# An antibody Fv on the helices and loops of a MarR family regulator

The binder covers a mixed surface on a MarR family transcriptional regulator, where helices and adjoining loops present acidic and basic side chains beside hydrophobic ones.

Target sequence: MAKANQLESLTGGSGVHVFLVLWKAANAVQSFAGESISELEMCGSDFAVLEALLHKGPLPVNEIGKKVLLTSGSITVAVDRLETKGFVERRAHGTDRRTRVVHLTKSGRKLITRAYADHAADLERLVSASLTRTERETLMRLLKKIGHSAAGESKREGKHHSTEVTQKVSRGRK

Starting antibody Fv: VH: EVQLLESGGGLVQPGGSLRLSCAASGFTDNKGHLSWVRQAPGKGLEWVSAITVLIGDIYYADSVKGRFTISRDNSKNTLYLQMNSLRAEDTAVYYCAKKNYEILYWGQGTLVTVSS VL: DIQMTQSPSSLSASVGDRVTITCRASQSSKSKLNWYQQKPGKAPKLLIYADSKLYSGVPSRFSGSGSGTDFTLTISSLQPEDFATYYCQQDSSRARLTFGQGTKVEIK

Here is the predicted structure of the unmutated complex.
């Protein structure tokens, strides 16, 4: 009863209500994903490094840092730890001996492939318990739509964007 | 579901060696860890060693470091504890345990007696 | 390492009594806390997991509460089959299992 009334209020609401629901859902799913990785007895940064190398191929350490979405630790510390365990190795770049490129080893590739499969299964279980096939497809479409629109607004000229925001604030708009 | 069956306990003299086995079944994912936990007669539960299922990281209690070695076979269906330089205080029932999510599953235990 | 201290170490109680056992951790853990019952010659039996969740098949007279460093197991009305030793348990970092020293519940 009270939950249903609260949800109805939110679905009839403004763009602020849409943003709030999206933000809370994202935080909850992110927390779930973190627990999924921790159940593998892996820290999040180690998983992120291995996953980036699996999907993007070999990378310098600083490029790994740019590719990972979630980490609470140093990427260099994670790479050192993984190298000590034999899951990655640093190799000299073919044309620039100063540049070190991080590669998955054979055992590292086997490890992350298994870990990613288990993590993906956890996420599939969550989504399948919550949404029908049609609902998930619709949700993905709508999220892409609003995300693309938001990115388009951010691409407006820096001066024009900055001026527009300043004018809004100085005019005392709500 | 998860089933654990220990074997290899027995009577051994101080300074001797013994190898415990644990046949583990009923799990299909790469989560959690496998552990040895012991209980001396009339005493509490004491963690001995663990190996993580996916990564294979190994941990030991200080009381057994350098004397005991935990391992798994290539099929990962059997957990081992190689016990060397055994002492009277190692006398205990040894349990195999599997952590899966928040639940720890236990075997029935196998008795190790270290006595002259 | 996390040290777990149970109180009391033992207690005597009558059938029907309310029994409270506490477990204090030396520092908080990211892992949740479990409670076990053990009878002589048997492996520990899970009662409560994830701080407060009742395991399947465990009578509702058992309950767990607390968080962080202070945890409590309560038996609301002690039954003859509840005379046993009780342990709390947490994982510390690095897959180390940490147990309280146990609480023996004896018939008065």
């Amino acid at each position: 009863m009270a939950k249903a009334n609260q949800l109805e209020s939110l679905t009839g609401g403004s763009g602020v209500h849409v943003f709030l629901v999206l933000w809370k859902a994202a935080n909850a799913v992110q927390s779930f994903a973190g627990e999924s990785i921790s159940e593998l007895e892996m820290c999040g940064s180690d998983f992120a490094v291995l996953e980036a190398l699996l999907h993007k191929g070999p990378l310098p350490v600083n490029e790994i840092g740019k590719k990972v979405l979630l980490t609470s630790g140093s990427i260099t510390v994670a790479v050192d730890r993984l190298e000590t365990k034999g899951f990655v190795e640093r190799r000299a770049h073919g044309t620039d001996r100063r540049t070190r490129v991080v590669h998955l080893t054979k055992s590292g590739r086997k490890l992350i492939t298994r870990a990613y499969a288990d993590h993906a299964a956890d996420l599939e279980r969550l989504v399948s318990a919550s949404l029908t096939r049609t609902e998930r497809e619709t949700l993905m479409r709508l999220l892409k739509k609003i995300g693309h629109s938001a990115a388009g607004e951010s691409k407006r000229e820096g001066k024009h964007h900055s001026t527009e925001v300043t004018q809004k604030v100085s005019r005392g708009r709500k | 579901e998860v089933q654990l069956l220990e074997s290899g306990g027995g009577l051994v003299q101080p300074g001797g060696s013994l190898r415990l086995s644990c046949a583990a079944s009923g799990f299909t994912d790469n989560k959690g860890h496998l552990s040895w936990v012991r209980q001396a007669p009339g005493k509490g539960l004491e963690w001995v060693s663990a190996i993580t299922v996916l990564i294979g990281d190994i941990y030991y209690a200080d009381s057994v470091k350098g004397r005991f070695t935990i391992s798994r076979d290539n099929s990962k269906n059997t957990l081992y504890l190689q016990m060397n330089s055994l002492r009277a205080e190692d006398t205990a029932v040894y349990y195999c345990a599997k952590k899966n999510y928040e639940i720890l599953y236990w075997g029935q235990g196998t008795l190790v007696t270290v006595s002259s | 390492d996390i040290q777990m201290t149970q109180s009391p170490s033992s207690l005597s109680a009558s059938v029907g009594d309310r029994v409270t056992i506490t477990c204090r951790a030396s520092q908080s853990s990211k892992s949740k806390l479990n409670w076990y019952q053990q009878k002589p010659g048997k492996a520990p039996k899970l009662l409560i997991y994830a701080d407060s969740k009742l395991y399947s098949g465990v009578p509702s007279r058992f309950s767990g509460s607390g968080s962080g460093t202070d945890f409590t197991l309560t038996i609301s009305s002690l039954q003859p089959e509840d005379f046993a030793t009780y342990y709390c348990q947490q994982d510390s970092s690095r897959a180390r299992l940490t147990f309280g020293q146990g609480t023996k519940v004896e018939i008065k």

Numbering is sequential along each chain, and antibody residues are marked heavy or light. The target's helices contribute S36, E39, L40, K85, L111, R114, A115, D118, D122 and R125 to the site, and its loops add E41, M42, C43 and F87.

All structures and binding changes here are computational predictions, not laboratory measurements. Each variant is made from and compared with the reference, the best design so far.

## Heavy N30H

In CDR-H1, heavy N30 lies against target R114 and D118 and hydrogen-bonds to both. With histidine, predicted binding is weaker, and the starting design remains the reference. No reliable pose emerges, so the cause is unclear.

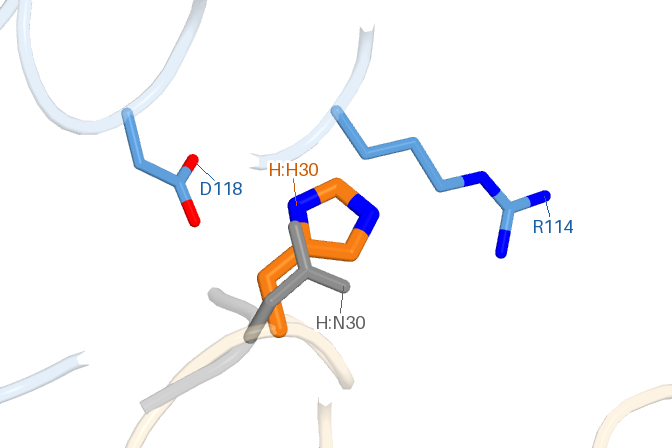
Heavy N30H beside target R114 and D118, with the old side chain gray, the new one orange and target residues blue. In every panel, a dashed line is a polar contact in that particular model; only those that persist from model to model count as bonds in the text.

## Heavy N100H

Heavy N100, in CDR-H3, has no stable contact with the target. Histidine brings a predicted gain, and this variant becomes the reference. The new residue makes no stable contact either, so any effect may be indirect, perhaps through loop shape.

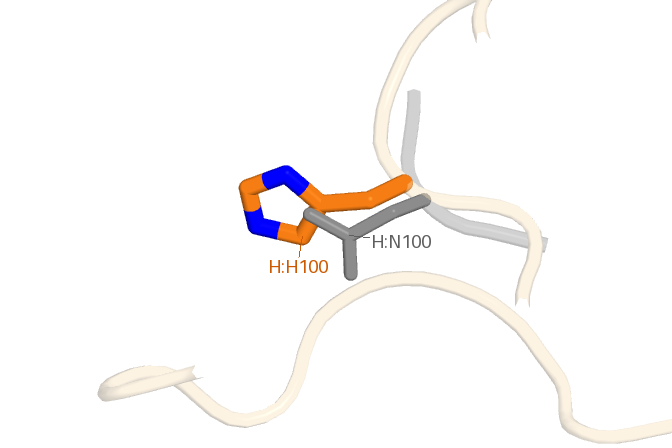
Heavy N100H, with no target residue near enough to draw.

## Heavy Y101F

Neighboring heavy Y101 rests on target E39, bonds to it through the backbone, and hydrogen-bonds to D122. Phenylalanine is predicted to be damaging and is dropped. The complex has no dependable pose, but since only the hydroxyl is removed, that group probably matters on this charged surface.

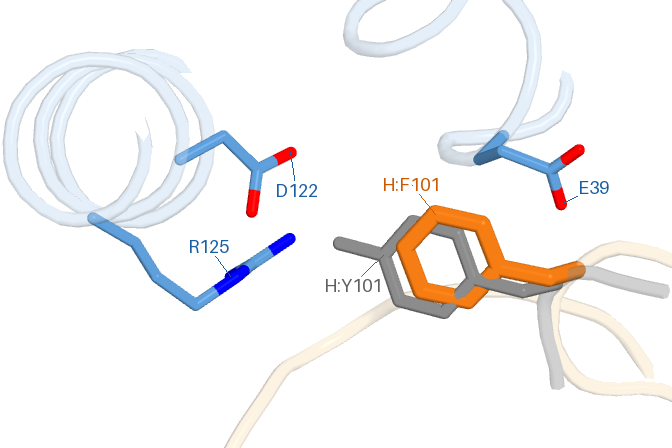
Heavy Y101F with target E39, D122 and R125.

## Heavy D29H + K31R + D57Y + Y101N

Heavy D29 sits near the like-charged target D118. Heavy K31 lies along target E39 and L40 and forms a salt bridge with D122, heavy D57 pairs with target K85, and heavy Y101 engages target E39 and D122.

Together the mutations reduce predicted binding, and none is kept. The binder cannot be placed with confidence. Several polar interactions are disturbed at once, so no single mutation can be blamed.

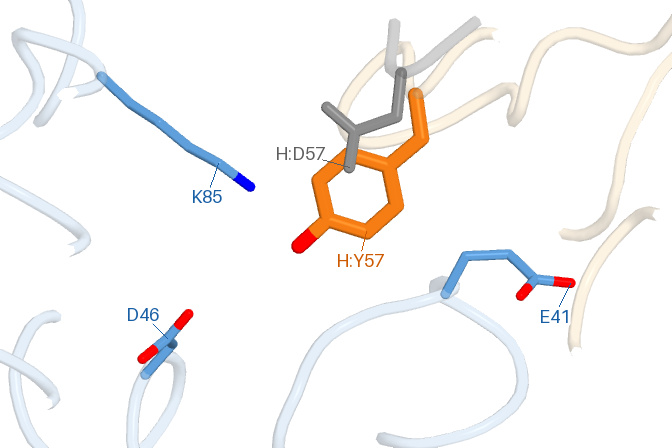
Heavy D57Y, superimposed on the earlier pose, with target E41, D46 and K85.

## Heavy G32S

Heavy G32 forms a hydrogen bond with target E39, backbone to backbone. Serine causes a large predicted loss and is discarded, with no trustworthy pose to inspect. Such a close approach may need glycine's small size or its freedom to adopt unusual backbone angles.

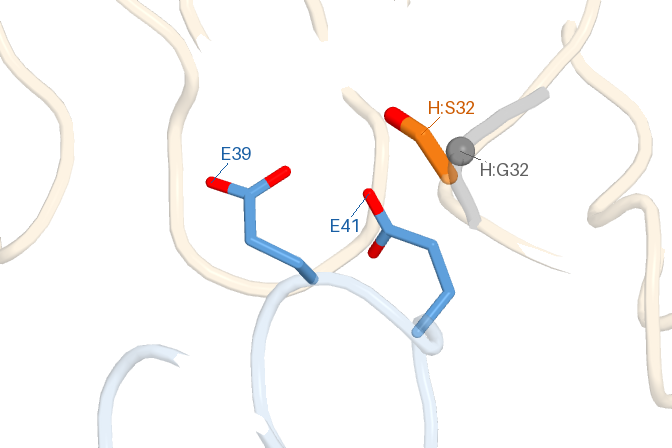
Heavy G32S with target E39 and E41.

## Heavy D29Y

Tyrosine removes the negative charge of heavy D29, close to target D118. Predicted binding is much weaker, and aspartate stays. The pose is uncertain, but the ring's bulk or a change in loop shape may outweigh any relief from repulsion.

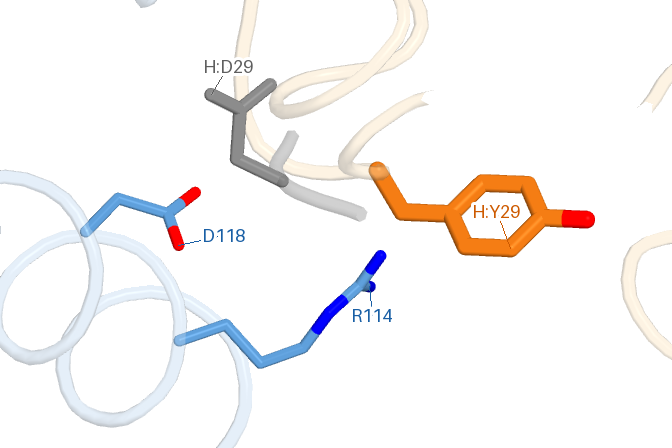
Heavy D29Y, superimposed on the earlier pose, with target R114 and D118.

## Heavy N30Y

Here tyrosine replaces heavy N30, the hydrogen-bonding partner of target R114 and D118. The mutation is predicted to be tolerated, with no clear advantage, so the reference stands.

The tyrosine spreads over target L40, R114, A115 and D118, bonding to D118 and the R114 backbone. Heavy K31 switches its salt bridge from target D122 to D118, and heavy H33 bonds to target E41. However, heavy G32 and Y101 lose their backbone bonds to target E39, so gains and losses plausibly cancel.

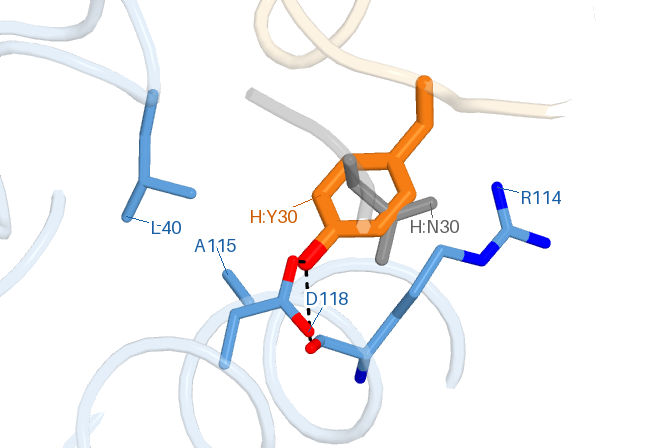
Heavy N30Y with target L40, R114, A115 and D118.

## Heavy N30H alongside H100

Histidine again replaces heavy N30 opposite target R114 and D118, now in a design carrying heavy H100. Predicted binding is improved, making this the new reference.

The histidine rests on target R114 and bonds to D118 through both side chain and backbone, while heavy K31 comes near the like-charged target R125. These contacts do not explain the gain. The contrast with the earlier N30H variant suggests dependence on heavy position 100, or variability in the prediction.

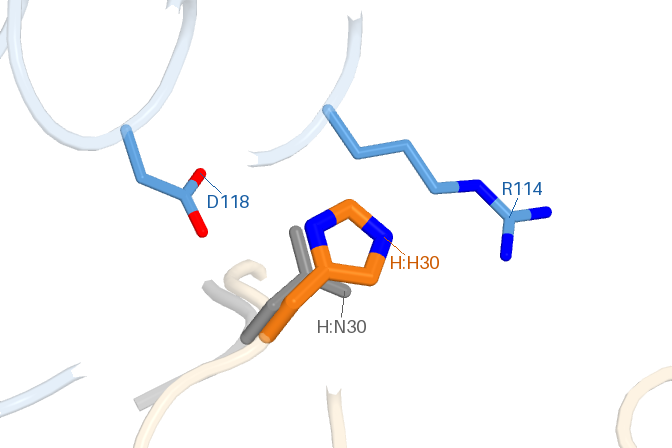
Heavy N30H with target R114 and D118.

## Heavy I58T

Heavy I58, in CDR-H2, makes no lasting target contact. With threonine, predicted binding is essentially unchanged, and the mutation is not kept. Heavy D29 now touches target D118, but the threonine stays out of the interface, consistent with its neutral effect.

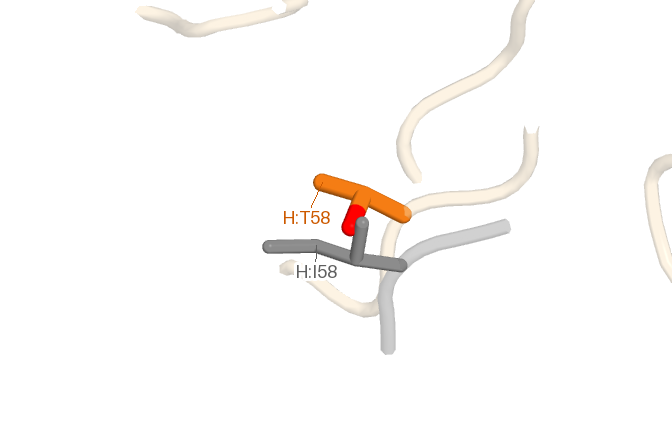
Heavy I58T, with no target residue within drawing range.

## Heavy K31W

Heavy K31 lies across target E39 and L40 and pairs with D122, despite nearby R125. Tryptophan is predicted to be severely damaging and is rejected. No convincing pose remains. A bulky neutral ring cannot form the salt bridge and may fit poorly.

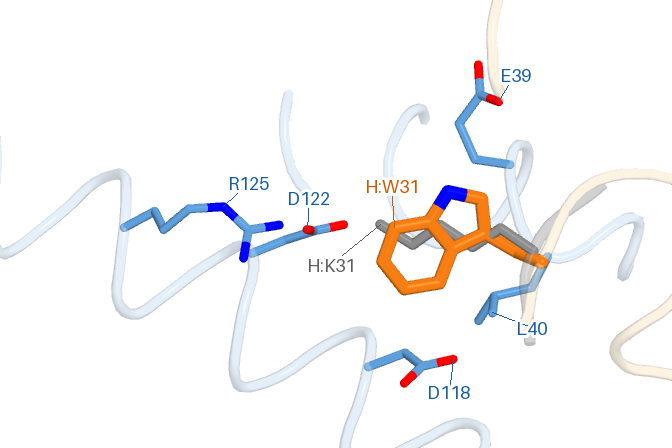
Heavy K31W, superimposed on the earlier pose, with target E39, L40, D118, D122 and R125.

## Heavy K31H

Histidine is a smaller, polar substitute for the same lysine and its link to target D122. The predicted loss is again large, the pose unresolved, and lysine is retained. Histidine is shorter and mostly uncharged, so both results suggest a need for flexible reach and a positive tip.

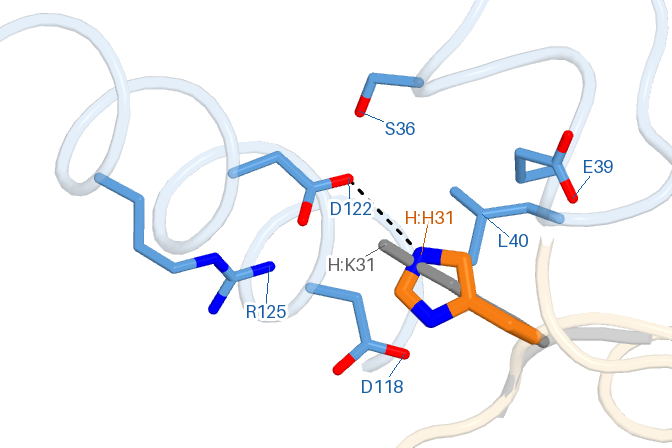
Heavy K31H with target S36, E39, L40, D118, D122 and R125.

## Heavy L54A

From CDR-H2, heavy L54 nestles against target L40, L111 and A115. Alanine gives weaker predicted binding and is not adopted. It reaches only L40, probably leaving this hydrophobic patch underfilled. New contacts from heavy H30 to target R114 and heavy H33 to target E41 apparently do not compensate.

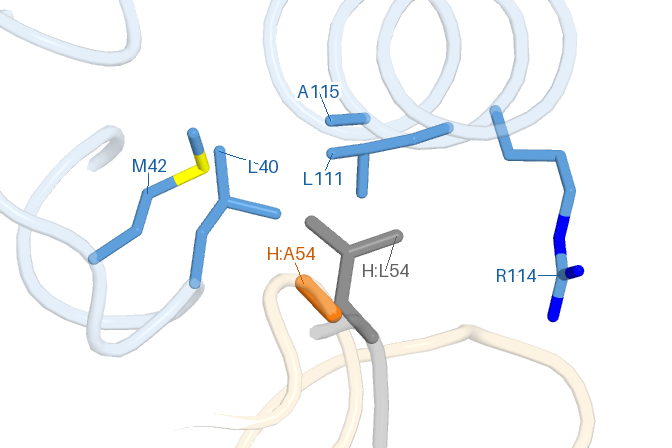
Heavy L54A with target L40, M42, L111, R114 and A115.

## Heavy E102G

Heavy E102, in CDR-H3, has no persistent partner on the target. Glycine is predicted to be advantageous and joins the reference.

It only grazes target E39, but heavy K31 gains hydrogen bonds to target S36 and is no longer close to R125, while heavy Y101 settles against target D122. Removing a negative charge near an acidic surface, or freeing the loop, may let these residues seat better.

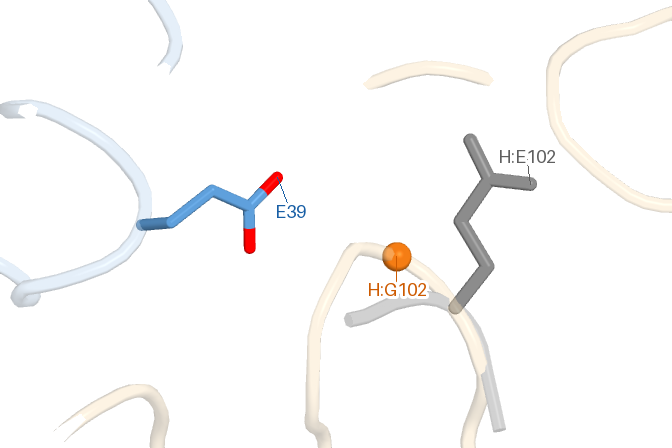
Heavy E102G with target E39.

## Heavy I55L + D57E + light K30S + D91H

Heavy I55 contacts target M42 and F87, and heavy D57 forms a salt bridge with target K85. Light K30 has no stable contact, while light D91 sits near the like-charged target E41. Predicted binding is stronger, and all four mutations are carried forward.

Heavy L55 adds target L111 to its contacts, heavy E57 preserves the salt bridge, and neither new light residue steadily touches the target. Heavy K99 now pairs with target E41, perhaps helped by removal of the light-chain aspartate. Fuller packing and less repulsion could both contribute, but no mutation is tested alone.

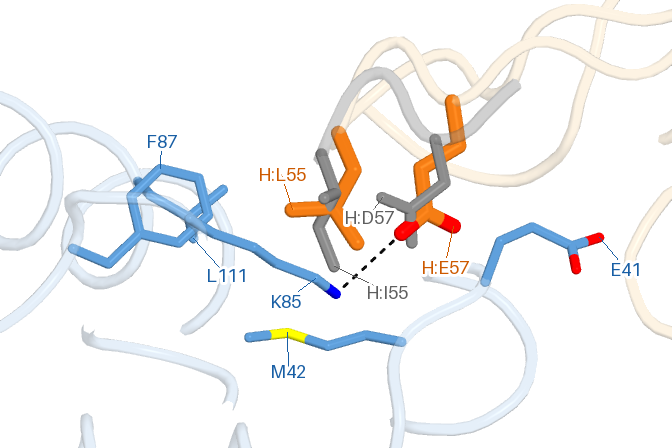
Heavy I55L + D57E with target E41, M42, K85, F87 and L111.

## Heavy G32L

Leucine puts a large side chain at heavy G32, whose backbone bonds to that of target E39. Predicted binding is sharply reduced, so glycine stays. As with serine, no credible pose results, supporting the inference that this position accommodates side chains poorly.

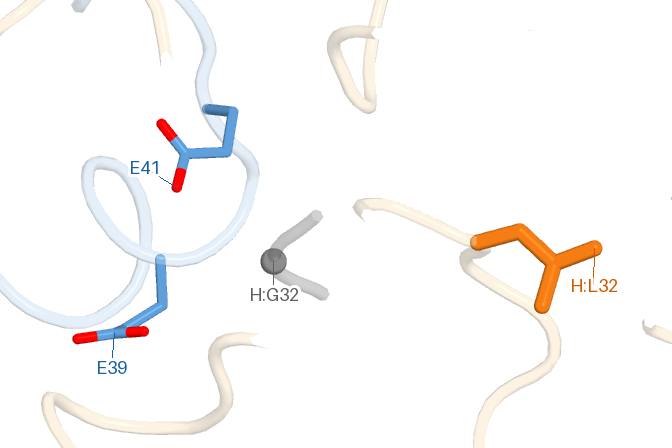
Heavy G32L, superimposed on the earlier pose, with target E39 and E41.

## Heavy L54M

Methionine offers a longer, unbranched alternative to heavy L54 against target L40, L111 and A115. The result is a predicted loss, and the reference holds. Methionine keeps L111 and A115 and reaches R114, but loses L40. Taken with alanine, this suggests that leucine's branched shape spans the patch best.

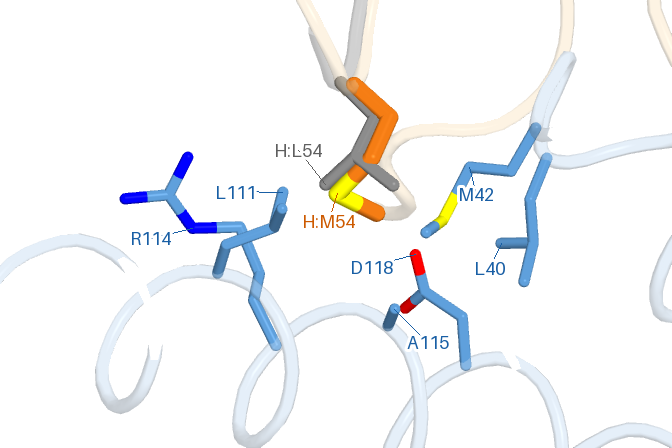
Heavy L54M with target L40, M42, L111, R114, A115 and D118.

## Heavy H30E + T52K + L54M + Y101H

Heavy H30 contacts target R114 and D118, heavy T52 rests on target E41, and heavy L54 covers the hydrophobic patch. Heavy Y101 bonds to target E39, D122 and R125. The combination brings a large predicted loss and is set aside.

Heavy E30 forms a salt bridge with target R114 but retains only the backbone bond to D118, and heavy K52 bonds to the target E41 backbone. Heavy M54 again misses target L40, while heavy H101 keeps only the backbone bond to target E39. Heavy K31 also loses target L40 and the S36 backbone, pairing with D118 and nearing R125. The losses seem to outweigh the new pairings, though only L54M has been isolated.

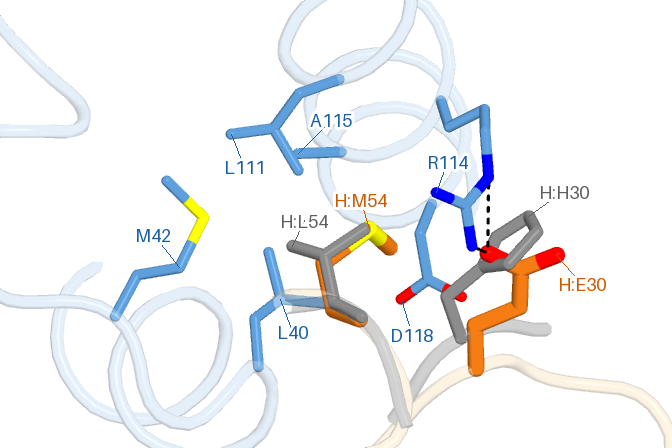
Heavy L54M + H30E with target L40, M42, L111, R114, A115 and D118.

## What the target asks of a binder

The best design carries heavy N30H + I55L + D57E + N100H + E102G and light K30S + D91H. Its predicted binding is much stronger than that of the starting design, and its interface is confidently modelled.

Final sequence: VH: EVQLLESGGGLVQPGGSLRLSCAASGFTDHKGHLSWVRQAPGKGLEWVSAITVLLGEIYYADSVKGRFTISRDNSKNTLYLQMNSLRAEDTAVYYCAKKHYGILYWGQGTLVTVSS VL: DIQMTQSPSSLSASVGDRVTITCRASQSSSSKLNWYQQKPGKAPKLLIYADSKLYSGVPSRFSGSGSGTDFTLTISSLQPEDFATYYCQQHSSRARLTFGQGTKVEIK

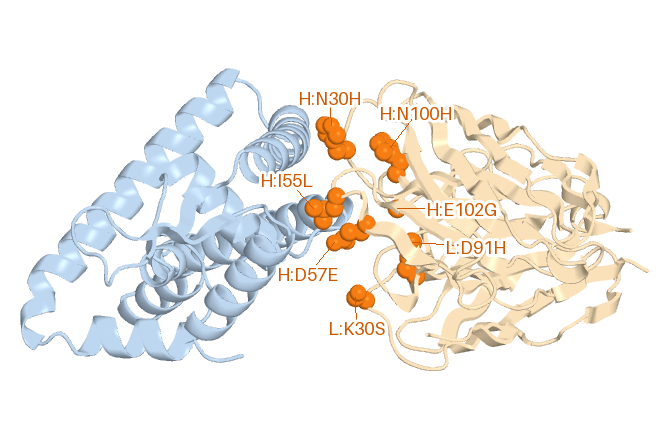
The final complex, with the target pale blue, the binder pale orange and side chains that differ from the start as orange spheres.

The heavy chain carries most of the interface. On the acidic part of the target, the predictions favor lysine at heavy 31 for D122, glycine at heavy 32 against the E39 backbone, and tyrosine at heavy 101 bonding to D122 and R125. Histidine at heavy 30 suits target R114 and D118 when heavy H100 is present, and glycine is preferred to glutamate at heavy 102.

For the hydrophobic patch, they favor leucine at heavy 54, accompanied by leucine at heavy 55 against target M42, F87 and L111. Around it, an acidic heavy 57 pairs with target K85, heavy K99 pairs with target E41, and light R94 contacts target E41 and M42.

The changes to avoid, according to the predictions, are side chains at heavy 32, rings at heavy 31, tyrosine at heavy 29, loss of the heavy 101 hydroxyl, and a shorter or unbranched residue at heavy 54.